# Fitting a minibinder to carbon monoxide dehydrogenase subunit G

How does a small helical protein cover a surface that mixes oily side chains, loop backbone and positively charged arginines? Each calls for different chemistry, and all occur at this site on carbon monoxide dehydrogenase subunit G from Lapillicoccus.

The target sequence, which may be one domain of the protein: MAAVVRRTVDAPVDRVWATVTDFAGYGRWIPLTRMRTDPGEPRVGWQFGGFTGLGPVGFLDSMLVTVWEPPADGVSRATFSVRKTGYVLAGWADVVLEPRDAGTRTQLTWTEEIVPRPVAVGRLLAAVADPLTERLFGRAVDAMAAEAAQAGRPA

The starting design, a 69-residue minibinder with four helices: SSIEILLKAFGLSPDSKDAFEKALDLLEKIQDSGGNDSPEAKEAIKELEKLEKENGPKFVDFVLQFPFF

Structure prediction before any mutation:
Amino acid sequence: MAAVVRRTVDAPVDRVWATVTDFAGYGRWIPLTRMRTDPGEPRVGWQFGGFTGLGPVGFLDSMLVTVWEPPADGVSRATFSVRKTGYVLAGWADVVLEPRDAGTRTQLTWTEEIVPRPVAVGRLLAAVADPLTERLFGRAVDAMAAEAAQAGRPA
Amino acid sequence: SSIEILLKAFGLSPDSKDAFEKALDLLEKIQDSGGNDSPEAKEAIKELEKLEKENGPKFVDFVLQFPFF
């Protein structure tokens, strides 16, 4: 069962895009997590991951970019998608940015389904867990949105 | 009850429900501090390590597997 977060962000699409695609910096929004990425710029086939851990306990959450459609001219609709490729977590995420108010704001729609493997069992567990997992996920998206909005503000 | 079902499915005691809810609060504190290195995050990490000692490493493995992406 997929979780969806929708927010209207007080920033143009290119600013929101730059924030939500800063994969190397995701550790500032995801607790106990250190990020690594492929070299170069993201594109379809580009990989990144996070190691989430506490002391000797942890796991690698790996992602593969499956859709990469950055904004043209900084104010067009933009989207990216990822698929989880690690051994612990399965799933996917779709992020869609749509211009609003003559390009001064962005409608951010973040949809994801994340389940522990094996997937058949993990989907049953995720259906029970979804309200709890949305708790941290929604807060991370809120922090991204706030950061994007602040970056465009006069001092 | 949902937490108790998940704990049982992961081979943990349902008595760990209060510890799990506390662990989520601590993860939110780390999240709000903007990373793992702030004084607030370090304090929360110490409390999580205490919960691991009290509840076992399987408990922390369960906590860490909730999606955070």

All structures and outcomes here are computed predictions, with no experimental confirmation. Each trial edits the parent, meaning the best design so far, and is compared with it. Edits always refer to binder positions.

## 1. L6A

Leu6, in the binder's first helix, rests against target Leu125, Val128 and Ala129. Should we worry that L6A might wreck binding?

No, predicted binding is about the same, and the parent stays. Ala6 keeps only target Val128, while binder Phe20 picks up target Leu132. The full leucine side chain seems dispensable.

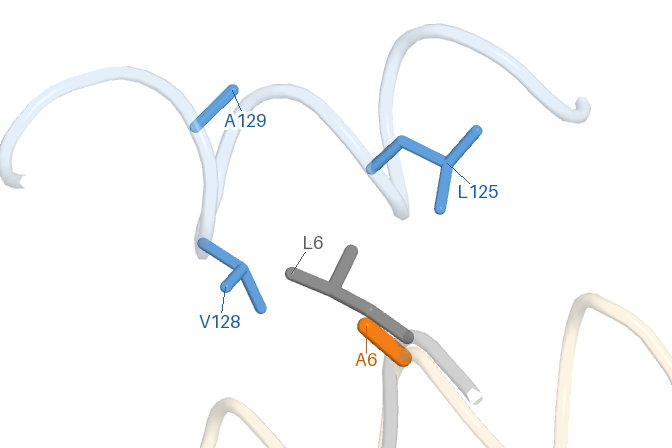
L6A is shown with the old side chain gray, the new one orange, and target Leu125, Val128 and Ala129 blue. Each close-up shows one of several predicted models, with close polar atoms joined by dashes; the text goes by what most predictions agree on, which may be fewer bonds.

## 2. N36S

Binder loop residue Asn36 lies against target Leu32 and hydrogen-bonds to its backbone. Does N36S hurt or help?

It hurts predicted binding and is dropped. Ser36 loses the hydrogen bond and only grazes that leucine. Serine is polar too, but probably too short to reach the backbone.

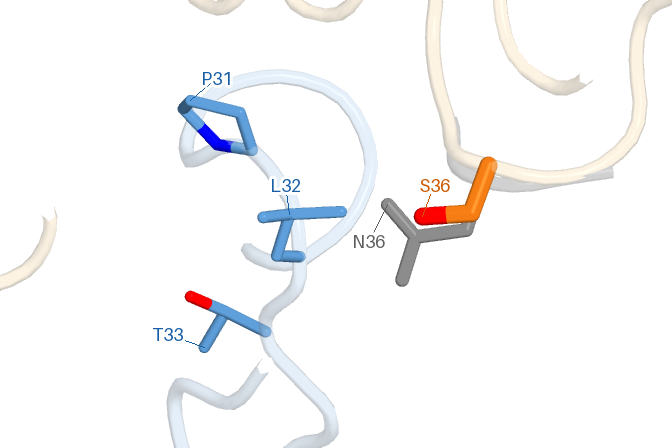
N36S appears beside target Pro31, Leu32 and Thr33.

## 3. L48Y

Leu48, in the binder's third helix, touches target Leu54. Is the L48Y variant a stronger binder?

No, it is predicted to be weaker, so the parent stays. Tyr48 reaches target Leu32 as well as Leu54, but binder Ile3, Leu27 and Asn36 lose packing against target Leu132, Leu136 and Leu32, respectively. The larger ring may shift the binder out of place.

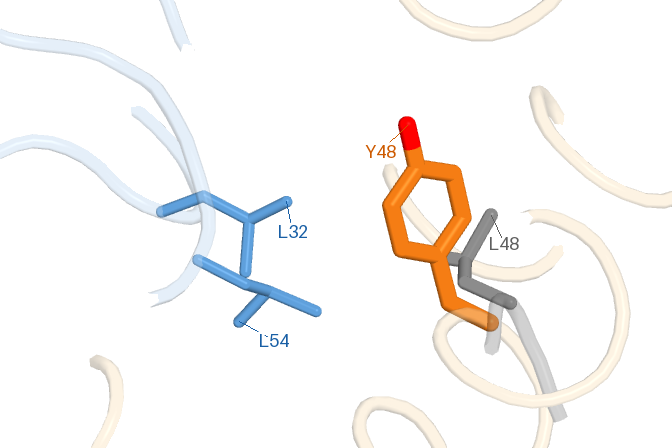
L48Y is drawn with target Leu32 and Leu54.

## 4. A9I+D32W+G35D

Binder Ala9 grazes target Leu125, binder Asp32 forms a salt bridge with target Arg139, and binder Gly35 skims target Gly27 and Arg28. Should we expect A9I+D32W+G35D to improve the binder?

No, expect a decline; the edits are dropped. The variant cannot be placed reliably on the target, so its contacts are unknown. Losing the salt bridge or the loop's flexible glycine could matter, but no edit is isolated.

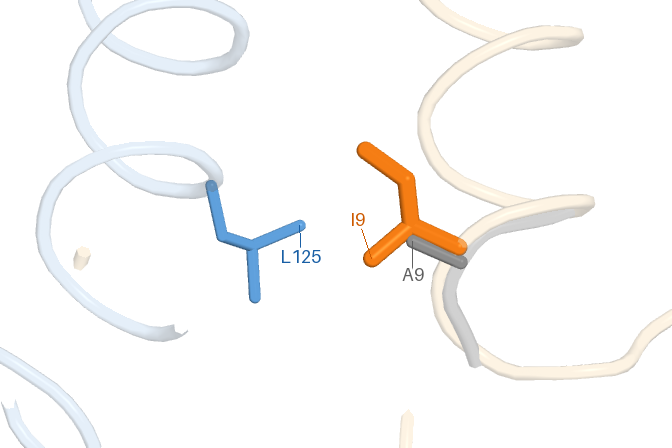
A9I is shown near target Leu125.

## 5. L6W

Binder Leu6 still meets target Leu125, Val128 and Ala129. Would L6W make a stronger or a weaker candidate?

Neither; it is modelled as equivalent, and leucine stays. Trp6 covers target Pro116, Leu125 and Ala126, trading some partners for others. Since alanine is also tolerated, this position seems indifferent to size.

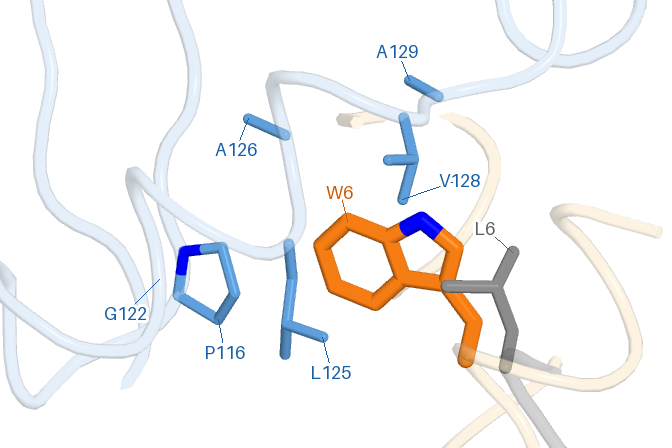
L6W appears with target Pro116, Leu125, Ala126, Val128 and Ala129.

## 6. V60M+Q65L

In the binder's fourth helix, Val60 touches target Leu54 and Val57, and Gln65 touches target Phe59 and Val88. Is V60M+Q65L deleterious to binding?

No, it is predicted to be advantageous and becomes the parent. Met60 keeps the same partners and Leu65 adds target Leu89, although binder Leu48 leaves target Leu54. Leucine plausibly suits this oily patch better than a polar amide, but the edits are tested only together.

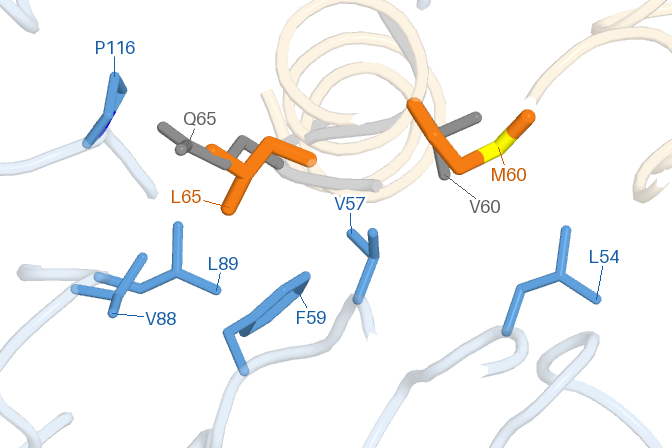
V60M+Q65L is drawn among target Leu54, Val57, Phe59, Val88 and Leu89.

## 7. L6W+M60W+F69L

Binder Leu6 contacts target Leu125, Val128 and Ala129, and binder Met60 contacts target Leu54 and Val57. Phe69, ending the binder's tail, lies on target Pro116, Ala126 and Ala129. Is L6W+M60W+F69L cause for concern?

No, it seems to leave predicted binding alone, and the parent stays. Trp6 trades target Val128 for Pro116 and Ala126, Trp60 keeps only target Leu54, and Leu69 meets target Val115 and Pro116. Gains along the first helix, including a hydrogen bond from binder Ser2 to the backbone of target Asp130, may offset losses along the fourth.

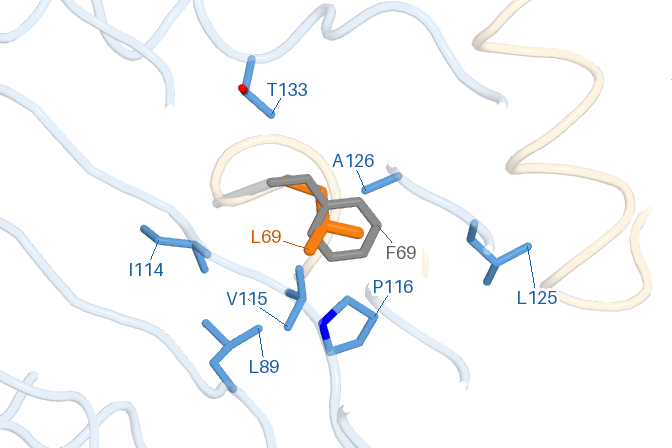
F69L is shown with target Val115, Pro116, Ala126 and their neighbours.

## 8. F68A

Phe68, in the binder's tail, sits against target Ile30, Thr52, Phe59 and Leu89. Does F68A hurt or help?

It helps predicted binding and is carried forward. Ala68 makes only glancing contact, and binder Phe69 leaves target Pro116 and Ala126. Meanwhile binder Ala9, Leu24 and Gln31 gain packing against target Leu125, Arg135 and Leu136, respectively. Removing the ring may let this particular parent settle differently; the local contacts alone do not explain the gain.

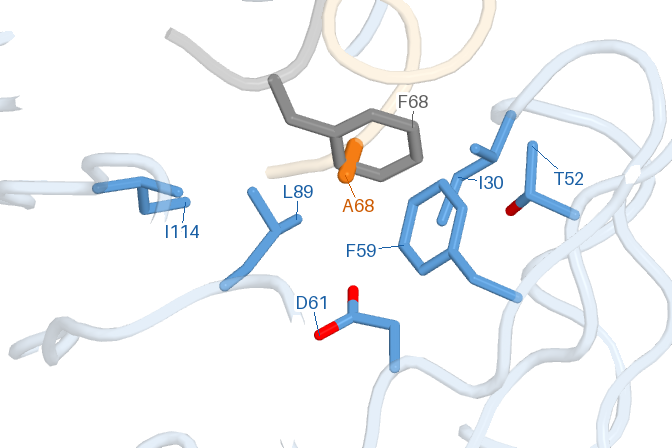
F68A appears among target Ile30, Thr52, Phe59 and Leu89.

## 9. F20R+E28D+N36Y

Binder Phe20 touches target Leu132, and binder Glu28 pairs with target Arg135 while lying against Arg139. Binder Asn36 hydrogen-bonds to the backbone of target Leu32 and Thr33. Is the F20R+E28D+N36Y variant a stronger binder?

No, it is predicted to be far weaker and is discarded. No dependable bound arrangement emerges. A charge beside a leucine, a shorter acid and a ring in place of the amide could each contribute.

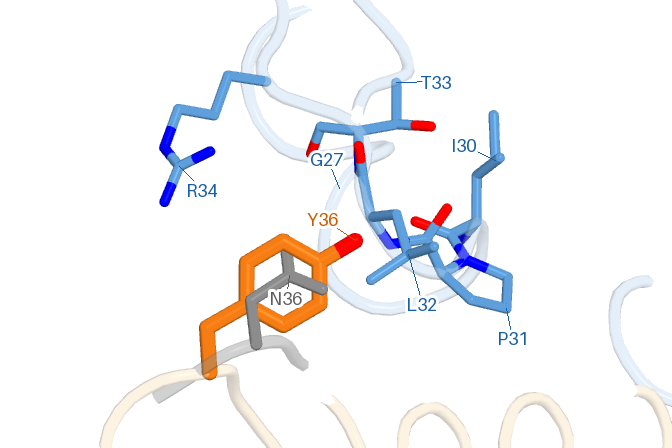
N36Y is shown near target Pro31, Leu32 and Thr33, with the variant laid onto the earlier design's pose.

## 10. L27P+E28D

In the binder's second helix, Leu27 nestles against target Pro31, Leu32 and Leu136, while Glu28 engages target Arg135 and Arg139. If we introduce L27P+E28D, should the binder improve?

No, expect a steep decline; the parent stays. The variant's placement is too uncertain to give contacts. Proline lacks the backbone NH that a helix uses and may distort this one, though E28D, present in both this trial and trial 9, may share the blame.

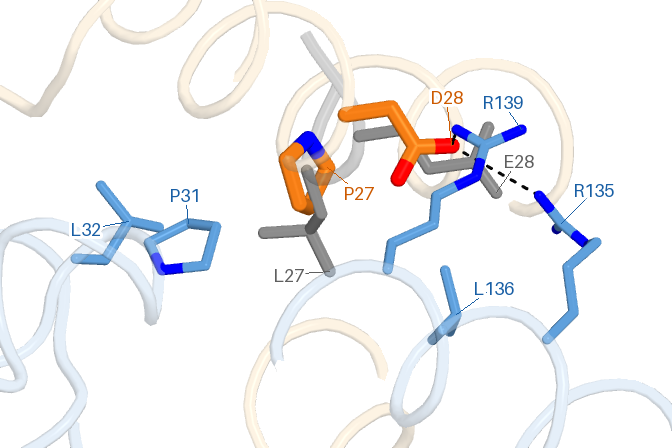
L27P+E28D is drawn with target Pro31, Leu32, Arg135, Leu136 and Arg139.

## 11. I5V+E52R+D61F

Binder Ile5 has no consistent target partner, binder Glu52 touches target Pro56, and binder Asp61 touches target Val57. Would I5V+E52R+D61F make a stronger or a weaker candidate?

Stronger, by prediction, and all three edits enter the parent. Val5 brushes target Val128, Arg52 keeps target Pro56, and Phe61 spreads across target Val57, Phe59 and Val88. Binder Leu65 also regains target Phe59. Exchanging a carboxylate for a ring on a nonpolar patch is an appealing explanation, but credit belongs to the set.

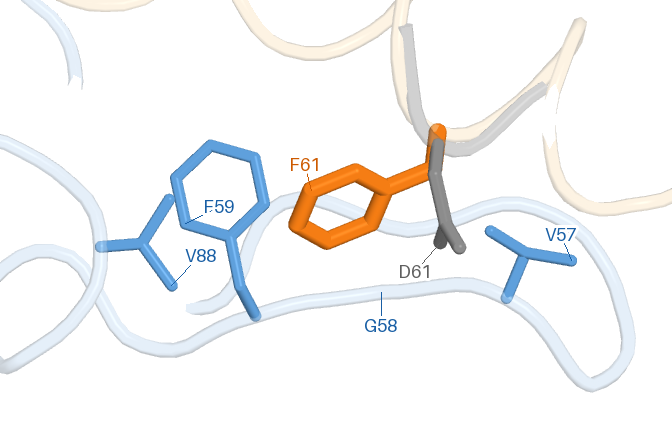
D61F appears beside target Val57, Gly58, Phe59 and Val88.

## 12. E28I+Q31N+L64F

Binder Glu28 forms a salt bridge with target Arg135, and binder Gln31 hydrogen-bonds to the backbone of target Trp29 and Leu136. Binder Leu64 lies on target Thr52, Gly53 and Val57. Is E28I+Q31N+L64F deleterious?

Yes, severely so in the prediction, and it is dropped. Ile28 meets target Leu136 and Arg139 without a salt bridge, Asn31 retains only the bond to target Trp29, and binder Asn36 loses its bond to target Leu32. Phe64 adds target Leu32, Leu54 and Phe59, but the wider contact may reflect crowding, or fail to repay the lost polar bonds.

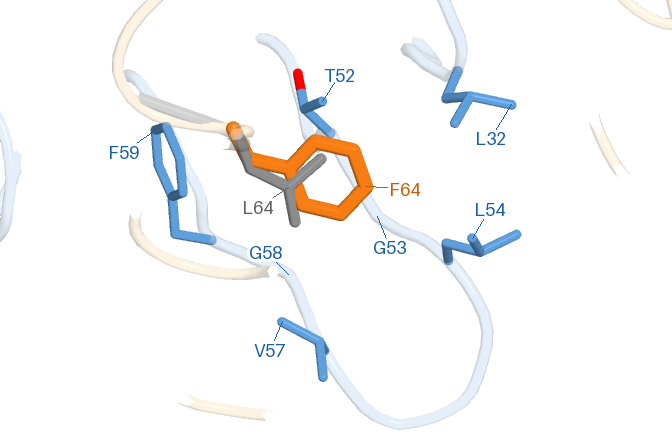
L64F is shown with target Leu32, Thr52, Gly53, Leu54, Val57 and Phe59.

## 13. E28I+M60V+A68F

Binder Glu28 pairs with target Arg135, binder Met60 covers target Leu54 and Val57, and binder Ala68 only skims the surface. Should we fear that E28I+M60V+A68F will spoil binding?

No, predicted binding hardly changes, and the parent stays. Ile28 again touches target Leu136 and Arg139, Val60 keeps methionine's partners, and Phe68 returns to target Ile30, Thr52, Phe59 and Leu89. Unless the edits compensate for one another, this salt bridge is dispensable, pointing to Q31N or L64F in trial 12. The advantage of binder Ala68 may also depend on context.

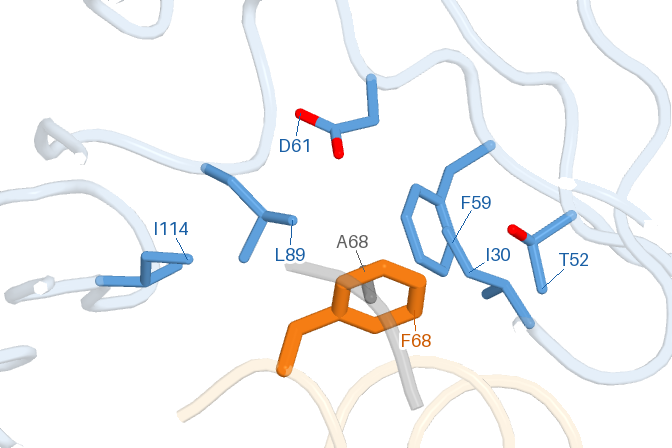
A68F is drawn among target Ile30, Thr52, Phe59 and Leu89.

## 14. F20E+F66L+F69L

Binder Phe20 and Phe66 share target Leu132, and the latter also touches target Thr133. Binder Phe69 now sits among target Ile30, Trp110, Phe137, Ala140 and Met144, its backbone hydrogen-bonded to target Lys84. Does F20E+F66L+F69L hurt or help?

It hurts predicted binding greatly and is discarded. Glu20 has no lasting contact, Leu66 only brushes the target helix, and Leu69 moves to target Ile114, Val115 and Thr133. Lost aromatic packing is the likely cause, though the three contributions cannot be separated.

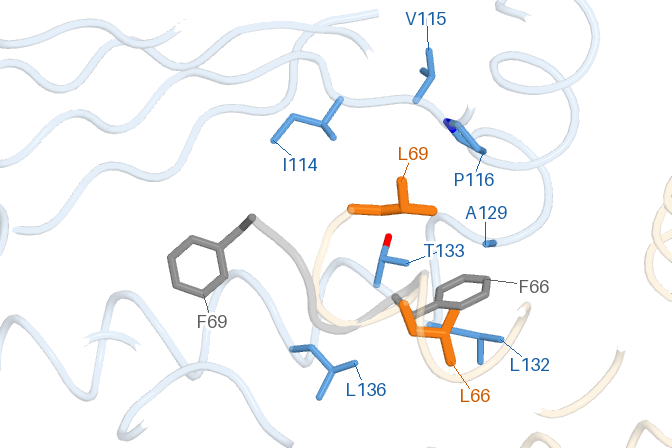
F66L+F69L appears near target Ile114, Val115, Leu132 and Thr133, with the old binder laid onto the new pose.

## 15. M60V+P67A

Binder Met60 contacts target Leu54 and Val57, while Pro67, in the binder's tail, contacts target Pro31 and Leu136. Is the M60V+P67A variant a stronger binder?

No, it is predicted to bind about as well, so the parent stays. Val60 holds the same partners, and Ala67 lightly touches target Ile30, Pro31 and Thr52. Smaller nonpolar residues seem acceptable at both positions, hinting that Q65L matters more than V60M in trial 6.

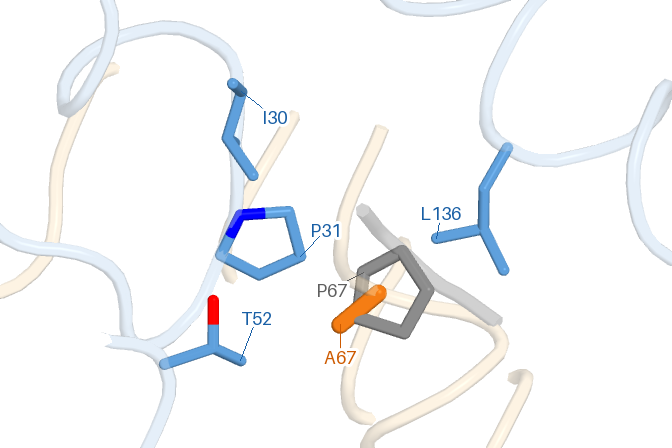
P67A is shown with target Ile30, Pro31, Thr52 and Leu136.

## 16. L24Q+R52H+P67M

Binder Leu24 grazes target Leu132, Arg135 and Leu136. Binder Arg52 touches target Pro56, and binder Pro67 touches target Pro31 and Leu136. Should we expect L24Q+R52H+P67M to bring an improvement?

No, expect a decline; none of the edits is kept. Gln24 remains peripheral, His52 adds target Val57, and Met67 trades target Leu136 for Leu32 and Thr52. Binder Gln31 gains a hydrogen bond to target Arg139 but loses packing against target Leu136. Poorer coverage of that leucine may matter, but the contacts give no clear explanation.

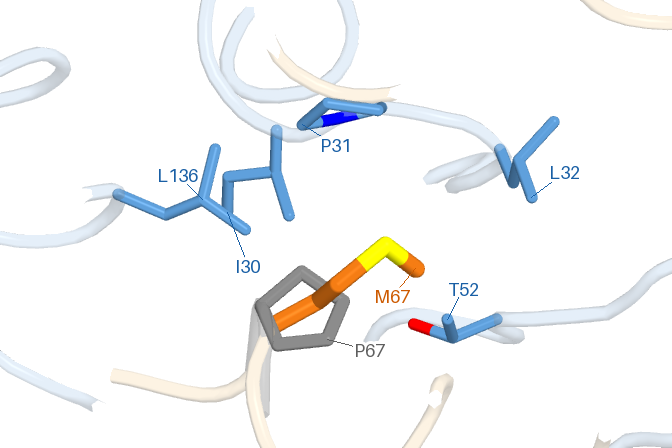
P67M is drawn beside target Pro31, Leu32, Thr52 and Leu136.

## 17. L64R

Leu64, in the binder's fourth helix, rests on target Thr52, Gly53 and Val57. Would L64R make a stronger or a weaker candidate?

Far weaker, by prediction, so leucine stays. Arg64 touches target Leu32, Thr52, Gly53 and Gly58, but both it and binder Met60 lose target Val57. The long side chain probably forces a charge into a snug, largely nonpolar spot with no acidic partner.

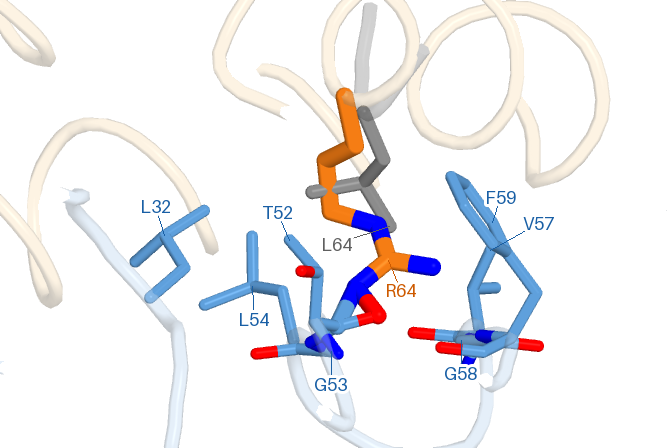
L64R appears among target Leu32, Thr52, Gly53, Val57 and Gly58.

## The resulting design

The best design carries I5V+E52R+V60M+D61F+Q65L+F68A, from trials 6, 8 and 11. Its predicted binding is far better than that of the start, and its interface is modelled with confidence.

Its sequence: SSIEVLLKAFGLSPDSKDAFEKALDLLEKIQDSGGNDSPEAKEAIKELEKLRKENGPKFMFFVLLFPAF

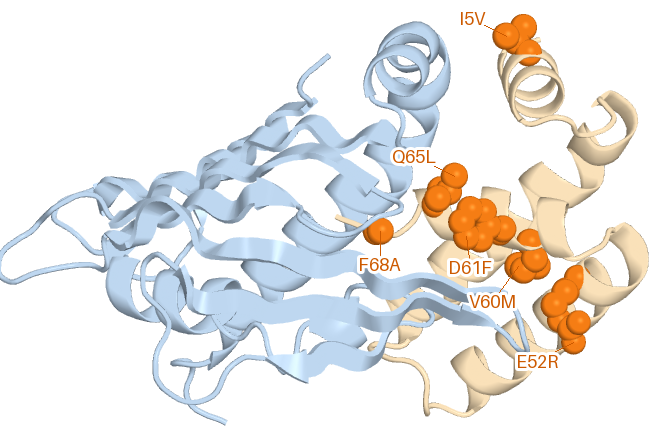
The whole complex shows the target in pale blue and the binder in pale orange, with side chains that differ from the start as orange spheres.

## What this target wants

The predictions favor a nonpolar face on the binder's fourth helix. Binder Phe61, Leu64 and Leu65, with methionine or valine at position 60, cover the target's Thr52 to Phe59 stretch and Val88. They also favor keeping binder Phe20, Phe66 and Phe69 as a group, the first two on target Leu132 and the last beside target Trp110 and Phe137.

Around the second helix, the favored design places binder Leu27 against target Pro31, Leu32 and Leu136, and uses amides long enough to reach the target backbone at binder Gln31 and Asn36. Only the latter is tested alone. Binder Asp25, Glu28 and Asp32 complement target Arg135 and Arg139, although isoleucine appears tolerable at position 28. Binder position 6 accepts small or large nonpolar residues, and position 68 needs no ring.

The predictions argue against arginine at binder position 64, serine at 36 and tyrosine at 48. With less certainty, because these edits come in combinations, they also disfavor charge at 20, proline at 27, aspartate at 28, and a shorter amide at 31 together with a ring at 64.